Client: My target is an Asp23 family protein from Actinomycetes, with this sequence: MTSAPEPDRAERLAALVLAVPDVADLHGGQFGEVATYLPGRRVSGISLTEDACAVHISVRYPANVVEVAARVRAALAAELAVPVHVTVEDVRSEGHPR

My starting antibody Fv is: VH: QVQLQESGPGLVKPSETLSLTCTVSGFTYKYPFDHWVRQAPGKGLEWLGVILGGWGTKYNTPFTSRLTISVDTSKNQFSLKLSSVTAADTAVYYCARSKRNDDYHWGQGTLVTVSS VL: EIVLTQSPDFQSVTPKEKVTITCRASQSVGSNLHWYQQKPDQSPKLLIKHATTLESGIPSRFSGSGSGTDFTLTINSLEAEDAATYYCQQLGSWPLTFGQGTKLEIK

Predicted complex (target, then binder):
Amino acid sequence: MTSAPEPDRAERLAALVLAVPDVADLHGGQFGEVATYLPGRRVSGISLTEDACAVHISVRYPANVVEVAARVRAALAAELAVPVHVTVEDVRSEGHPR
Amino acid sequence: QVQLQESGPGLVKPSETLSLTCTVSGFTYKYPFDHWVRQAPGKGLEWLGVILGGWGTKYNTPFTSRLTISVDTSKNQFSLKLSSVTAADTAVYYCARSKRNDDYHWGQGTLVTVSS
Amino acid sequence: EIVLTQSPDFQSVTPKEKVTITCRASQSVGSNLHWYQQKPDQSPKLLIKHATTLESGIPSRFSGSGSGTDFTLTINSLEAEDAATYYCQQLGSWPLTFGQGTKLEIK
């Protein structure tokens, strides 16, 4: 008998990123190239290797993108032994900016 | 459409554990934040805690020693256990699911009375 | 922990009047503040998300403004169905917190 599988490390990191205020979403890069591939599923916006963790996000307008990126980096750095590189790909408005 | 329903005993004795389950239907996104909120009779809303994408938890400070939130993803359910209850824990308990910190969907609430 | 203080606690209002409810945060929450409406024996209903964004299906007479520490919910031309208790909720810092509520009654 097997127990239910725990979330993959990349999935846990994704939840931490999404818990940071003003993060709108994870972003897979312009071509979907930023991801971690798992059996039968994929974590967009997180690329974890033995050398580094790359995180790509969208930020909710009008938050300060530099401050949000710093908070994401800090949240992940507490969980990882490798450098964390945060890229803000987009700034989004939830309620349609017009 | 997303629907949430609380279930569990409506009466709990003092010093025992209050246990509730929230059943979610219609929801499809990958990393929900699953919250519990309560409201004592005639009082305001009190946020109890959250489980983040089925993973880590954050609890409101007064509840850190008594509260456990857990998830059963196979049943699309999440649960609350609050130990060592007193009459002060009498309240309507709501479950809620959000996509990050927005798009909240609330259950109907269930009254739990703590009485001998 | 961020404390949210609403004003007023209670207000009795005449239909068609403009109503303003305020919410003050003890620390900046940016735009991370929601407004809810709650009628007796009902769950809270989201009205305004992120300080200013009207939730889908909410009448346009509701609006929100503010950022940082000072926020306002406005009901232009109050209707009888708007009698309820209104809460602000901050989402800028864990733990999440609610204001104490503002009860509106119709005269």

Where do they meet?

Consultant: Mainly along the target helix from E11 to A19 and the loop and strand that follow. Heavy-chain Y31, F33, L52 and W55 and light-chain W94 lie against the helix, while heavy-chain R100 pairs with target D25. The light chain also reaches target D22, R60 and E94. Numbering runs sequentially along each chain, without an antibody scheme. All structures and binding effects here are model predictions, so experiments might show something different.

Client: Assume heavy-chain K99R is introduced. Is binding predicted to drop?

Consultant: No, it's predicted to rise. Neither lysine nor arginine makes a lasting target contact at this CDR-H3 position, so the contacts don't explain the gain. The variant becomes the incumbent, the best design so far, on which the next round builds.

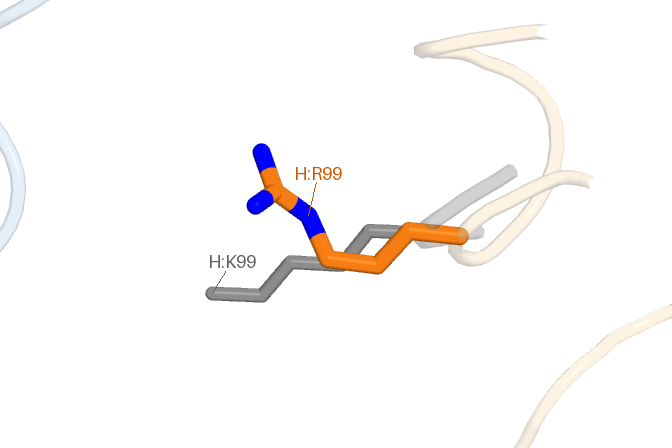
Heavy-chain K99R, with the old side chain gray and the new one orange; target residues, blue in close-ups, are too distant to appear here. Throughout, dashed lines are the polar contacts of just the one model drawn; only those that persist from model to model count as bonds in the text.

Client: Can heavy-chain W55G be regarded as beneficial?

Consultant: No, it is predicted to be inconsequential, and the incumbent stays. The CDR-H2 tryptophan rests against target R12 and L16, and glycine gives up both contacts. That suggests the large ring brings little net benefit.

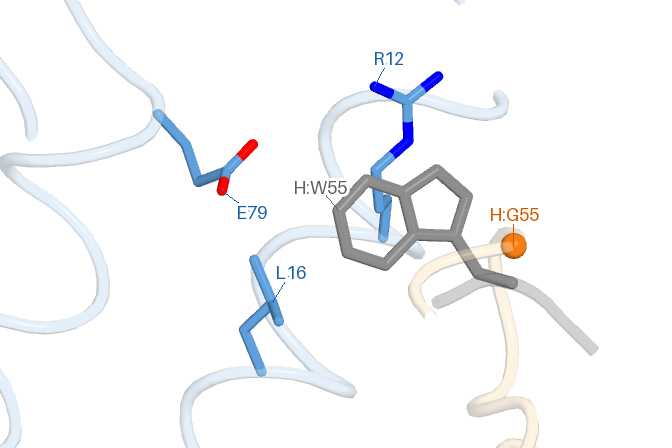
Heavy-chain W55G, with target R12, L16 and E79.

Client: What does light-chain S31T do to binding?

Consultant: It strengthens predicted binding and is carried forward. The CDR-L1 serine has no stable contact, whereas threonine hydrogen-bonds to target R60 and sits against target P62. Light-chain N32 also gains a hydrogen bond to that arginine. Threonine's extra methyl group may fit against the proline and help orient the hydroxyl.

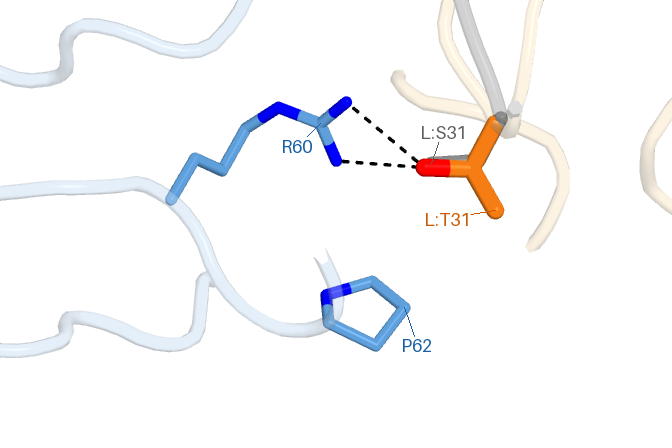
Light-chain S31T, with target R60 and P62.

Client: Could heavy-chain W55L weaken the interaction?

Consultant: Yes, it is expected to, so tryptophan stays. Leucine touches target E11 and R12 instead of R12 and L16. A purely nonpolar group may be poorly suited beside two charged residues, which could explain why it fares worse than having no side chain.

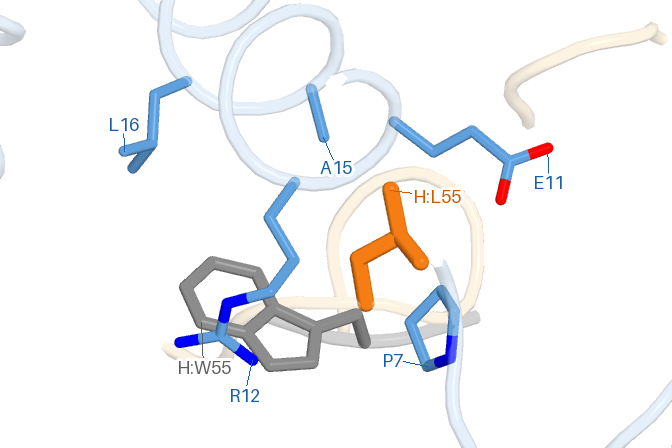
Heavy-chain W55L, with target P7, E11, R12, A15 and L16.

Client: Would one anticipate heavy-chain R100Y + light-chain T31D to bind less well than the incumbent?

Consultant: Yes, far weaker binding is predicted, and neither mutation is kept. The variant has no reliable placement on the target. In the incumbent, heavy-chain R100 lies along target L18, A24 and D25, with a hydrogen bond to the A24 backbone and a salt bridge to D25, though it is also near the like charge of target R92. Tyrosine cannot form that bridge, and aspartate replaces the threonine that engages target R60 and P62. This round cannot apportion the loss.

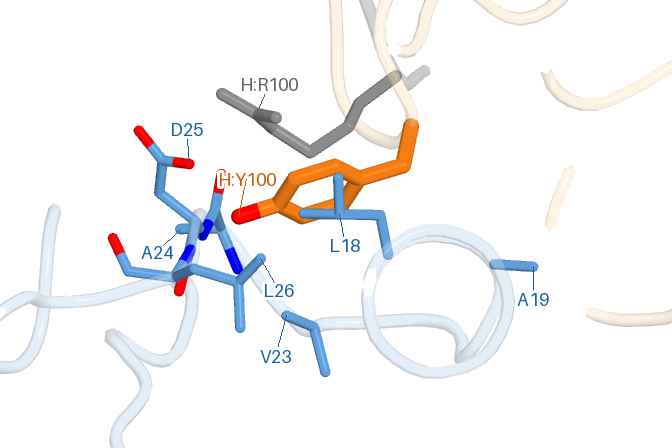
Heavy-chain R100Y, laid onto the earlier design's pose, with target L18, A24 and D25.

Client: Does heavy-chain F33V compromise binding?

Consultant: Yes, severely in the prediction, so phenylalanine stays. Its ring, in CDR-H1, covers target L18 and A19 at the end of the helix. With valine, no dependable complex emerges. Valine is also hydrophobic, but is probably too short to cover this patch.

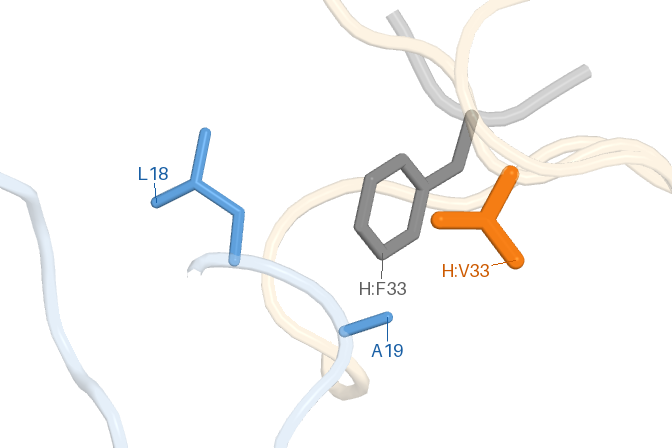
Heavy-chain F33V, with target L18 and A19.

Client: Suppose heavy-chain G56V goes in. Is binding predicted to drop?

Consultant: No, it's predicted to stay level. The CDR-H2 glycine has no persistent contact, while valine reaches target L16. That hydrophobic contact brings no evident advantage, and the incumbent keeps glycine.

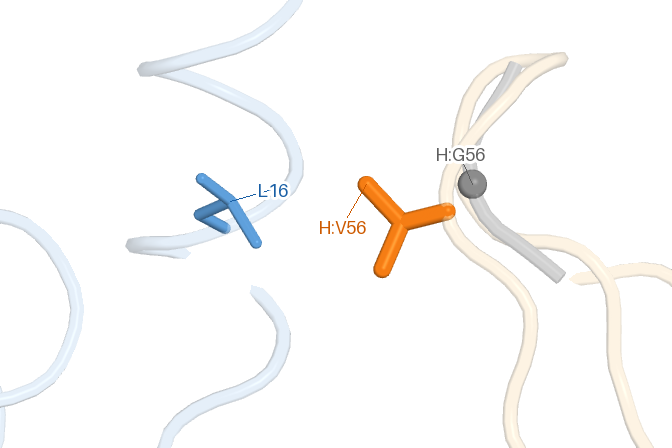
Heavy-chain G56V, with target L16.

Client: Can heavy-chain R100F be regarded as beneficial?

Consultant: No, it is predicted to be highly detrimental and is dropped. The antibody can no longer be placed with confidence. Phenylalanine offers nonpolar surface, but its side chain can neither pair with target D25 nor donate a hydrogen bond to the target A24 backbone, so lost polar interactions are a likely cause.

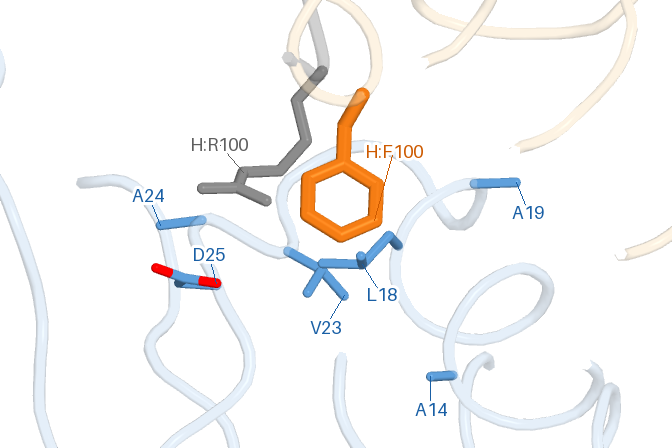
Heavy-chain R100F, laid onto the earlier design's pose, with target L18, A24 and D25.

Client: What does heavy-chain L52Y do to binding?

Consultant: It greatly weakens modelled binding, and the incumbent stands. This CDR-H2 leucine sits against target A19, and the tyrosine variant yields no trustworthy bound arrangement. With the helix so close, there may be no room for an aromatic ring.

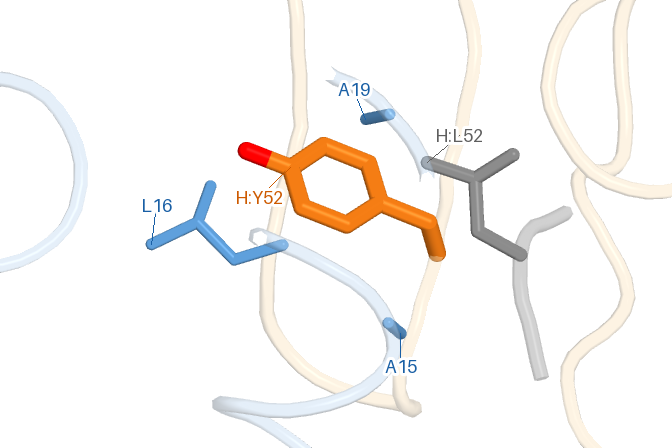
Heavy-chain L52Y, with target A15, L16 and A19.

Client: Could light-chain N32R weaken the interaction?

Consultant: Yes, a large loss is expected, so asparagine stays. From CDR-L1 it hydrogen-bonds to both target D22 and R60, which suits an amide that can donate and accept. Arginine is longer and might repel target R60, but the variant's placement is too uncertain to show this.

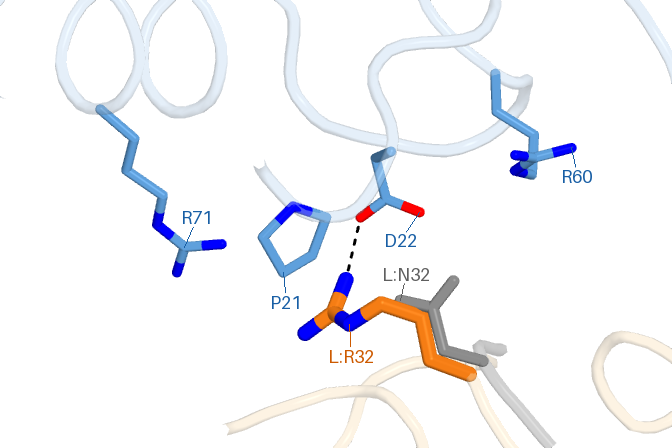
Light-chain N32R, with target P21, D22, R60 and R71.

Client: Would one anticipate weaker binding from light-chain N32W?

Consultant: Yes, much weaker binding is predicted, and it is set aside. Again there is no credible complex to inspect. Tryptophan is uncharged, so its bulk, or its inability to reproduce asparagine's bonds to target D22 and R60, is the likelier problem.

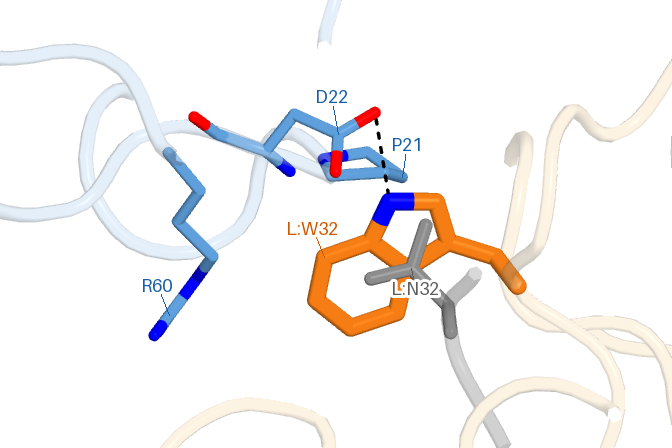
Light-chain N32W, with target P21, D22 and R60.

Client: Does heavy-chain L52V + G56V compromise binding relative to the incumbent?

Consultant: No, it's a large predicted improvement, and both mutations are carried forward. The antibody shifts on the target. Heavy-chain V52 meets target A15 where leucine meets A19, and heavy-chain V56 adds contacts with target A15 and L16 that glycine lacks. Heavy-chain Y31 also reaches target A15. Meanwhile, heavy-chain W55 leaves target R12 and L16, and heavy-chain R100 stops resting on target A24 but keeps the backbone hydrogen bond.

Since heavy-chain G56V alone is neutral, the shorter residue at position 52 may let the loop settle differently against the helix. Without a variant carrying only heavy-chain L52V, we can't say whether it suffices or needs its partner.

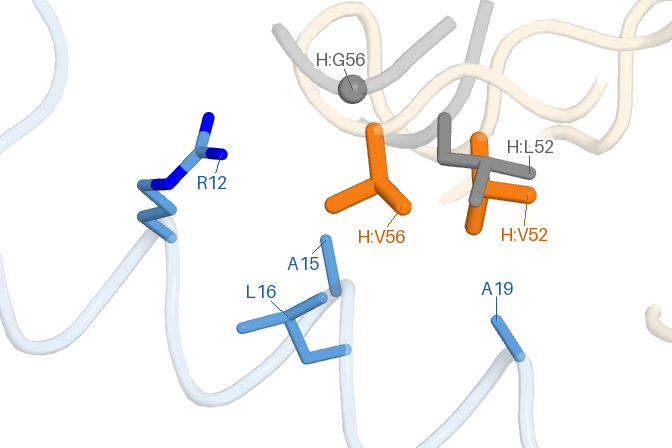
Heavy-chain L52V + G56V, with target R12, A15, L16 and A19.

Client: Assume light-chain N32R is introduced into this incumbent. Is binding predicted to drop?

Consultant: Yes, it's predicted to drop sharply, so asparagine remains. This time the contacts can be read: arginine forms a salt bridge with target D22, but trades the hydrogen bond to target R60 for a close approach of like charges. Heavy-chain W55 also regains target R12. Satisfying the acid apparently doesn't make up for crowding its basic neighbour.

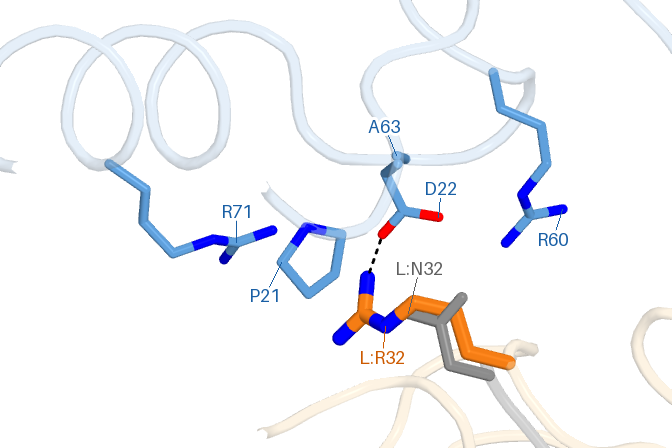
Light-chain N32R, with target P21, D22, R60, A63 and R71.

Client: Can heavy-chain R100N be regarded as beneficial?

Consultant: No, its computed effect is strongly detrimental, and it isn't kept. Asparagine preserves the hydrogen bond to the target A24 backbone, but loses the contact with target L18 and the salt bridge to target D25. Heavy-chain W55 again picks up target R12. The backbone bond seems insufficient without arginine's reach and charge.

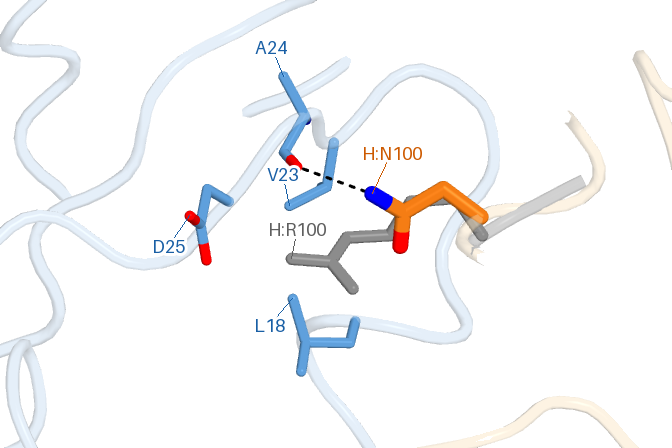
Heavy-chain R100N, with target L18, V23, A24 and D25.

Client: What does heavy-chain R100Y do on its own?

Consultant: It greatly weakens predicted binding, so arginine stays. Tyrosine lies against target L18 and D25 and hydrogen-bonds to the latter, while heavy-chain W55 returns to target R12. However, the salt bridge and the bond to the target A24 backbone are gone, and a neutral hydroxyl appears to be a poor substitute. On this incumbent the mutation is damaging without light-chain T31D, whose own effect remains unknown.

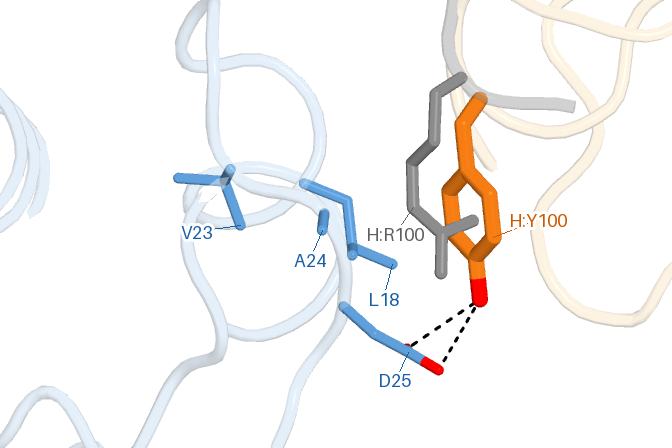
Heavy-chain R100Y, with target L18, V23, A24 and D25.

Client: Could heavy-chain W55E weaken the interaction?

Consultant: Unlikely; it is predicted to strengthen it, and it joins the incumbent. In the shifted arrangement, tryptophan touches only target P7. Glutamate lies along target E11, R12 and A15, with a backbone hydrogen bond to R12. Heavy-chain Y31 gains a hydrogen bond to target E11 while losing target A15, and heavy-chain V56 adds target R12. No salt bridge appears for the glutamate, so the gain may reflect a closer fit along the helix more than charge pairing.

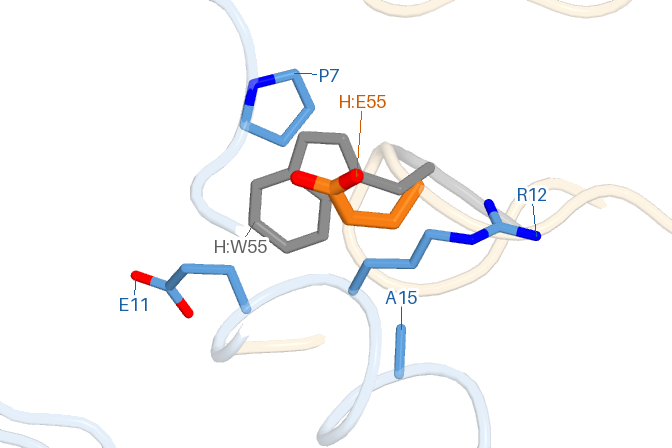
Heavy-chain W55E, with target P7, E11, R12 and A15.

Client: Would one anticipate the light-chain W94M variant to bind less well?

Consultant: Yes, far weaker binding is expected, and tryptophan is retained. From CDR-L3 it presses on target A19 and hydrogen-bonds to that residue's backbone, whereas methionine only grazes it. Helix ends often expose backbone carbonyls, and methionine lacks both the indole NH to bond with one and the broad ring, which plausibly explains the loss.

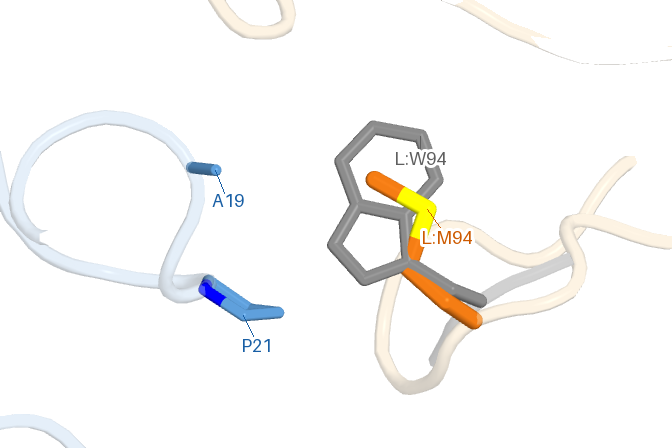
Light-chain W94M, with target A19 and P21.

Client: Does heavy-chain V56Y + light-chain H50K compromise binding?

Consultant: Yes, modelled binding suffers badly, and neither is adopted. The antibody takes up a different position. Heavy-chain residue 56 exchanges target R12, A15 and L16 for A74 and A75, while light-chain residue 50, in CDR-L2, leaves target R60 and merely brushes target D51 and P83. Tyrosine might crowd the original helix, or lysine might repel target R60, but their effects can't be separated.

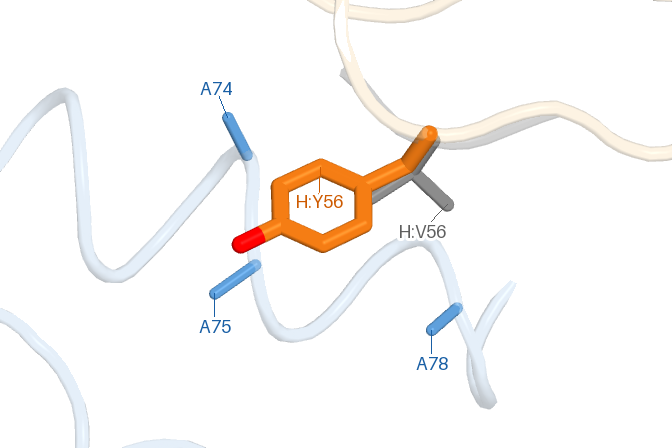
Heavy-chain V56Y, with the old binder laid onto the new pose, beside target A74, A75 and A78.

Client: Which design comes out best overall?

Consultant: The one carrying heavy-chain L52V + W55E + G56V + K99R and light-chain S31T. It is predicted to bind far better than the start, with a confidently modelled interface. Its sequence is: VH: QVQLQESGPGLVKPSETLSLTCTVSGFTYKYPFDHWVRQAPGKGLEWLGVIVGGEVTKYNTPFTSRLTISVDTSKNQFSLKLSSVTAADTAVYYCARSRRNDDYHWGQGTLVTVSS VL: EIVLTQSPDFQSVTPKEKVTITCRASQSVGTNLHWYQQKPDQSPKLLIKHATTLESGIPSRFSGSGSGTDFTLTINSLEAEDAATYYCQQLGSWPLTFGQGTKLEIK

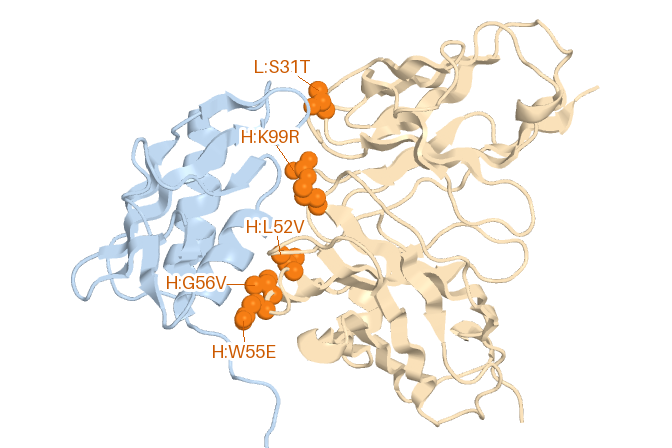
The whole final complex, with the target pale blue, the binder pale orange and side chains that differ from the start as orange spheres.

Client: So what does this target want from a binder?

Consultant: The predictions favor arginine at heavy-chain 100, where it spans target L18, the A24 backbone and D25. They favor aromatic cover at the end of the helix, with heavy-chain F33 on target L18 and A19 and light-chain W94 bonding to the target A19 backbone. Around target D22, R60 and P62, they prefer compact, neutral, polar residues, namely light-chain T31 and N32.

Along the helix, they favor valines at heavy-chain 52 and 56 together and, with that pair present, glutamate at heavy-chain 55. Arginine is also preferred at heavy-chain 99, with no contact to explain it. Heavy-chain Y31 on the helix and heavy-chain K30 on the target R42 backbone belong to the interface too, though no round varies them.

The predictions argue against neutral replacements for heavy-chain R100, smaller aliphatic substitutes for heavy-chain F33 or light-chain W94, tyrosine at heavy-chain 52, leucine at heavy-chain 55, and a bulky or positive side chain at light-chain 32.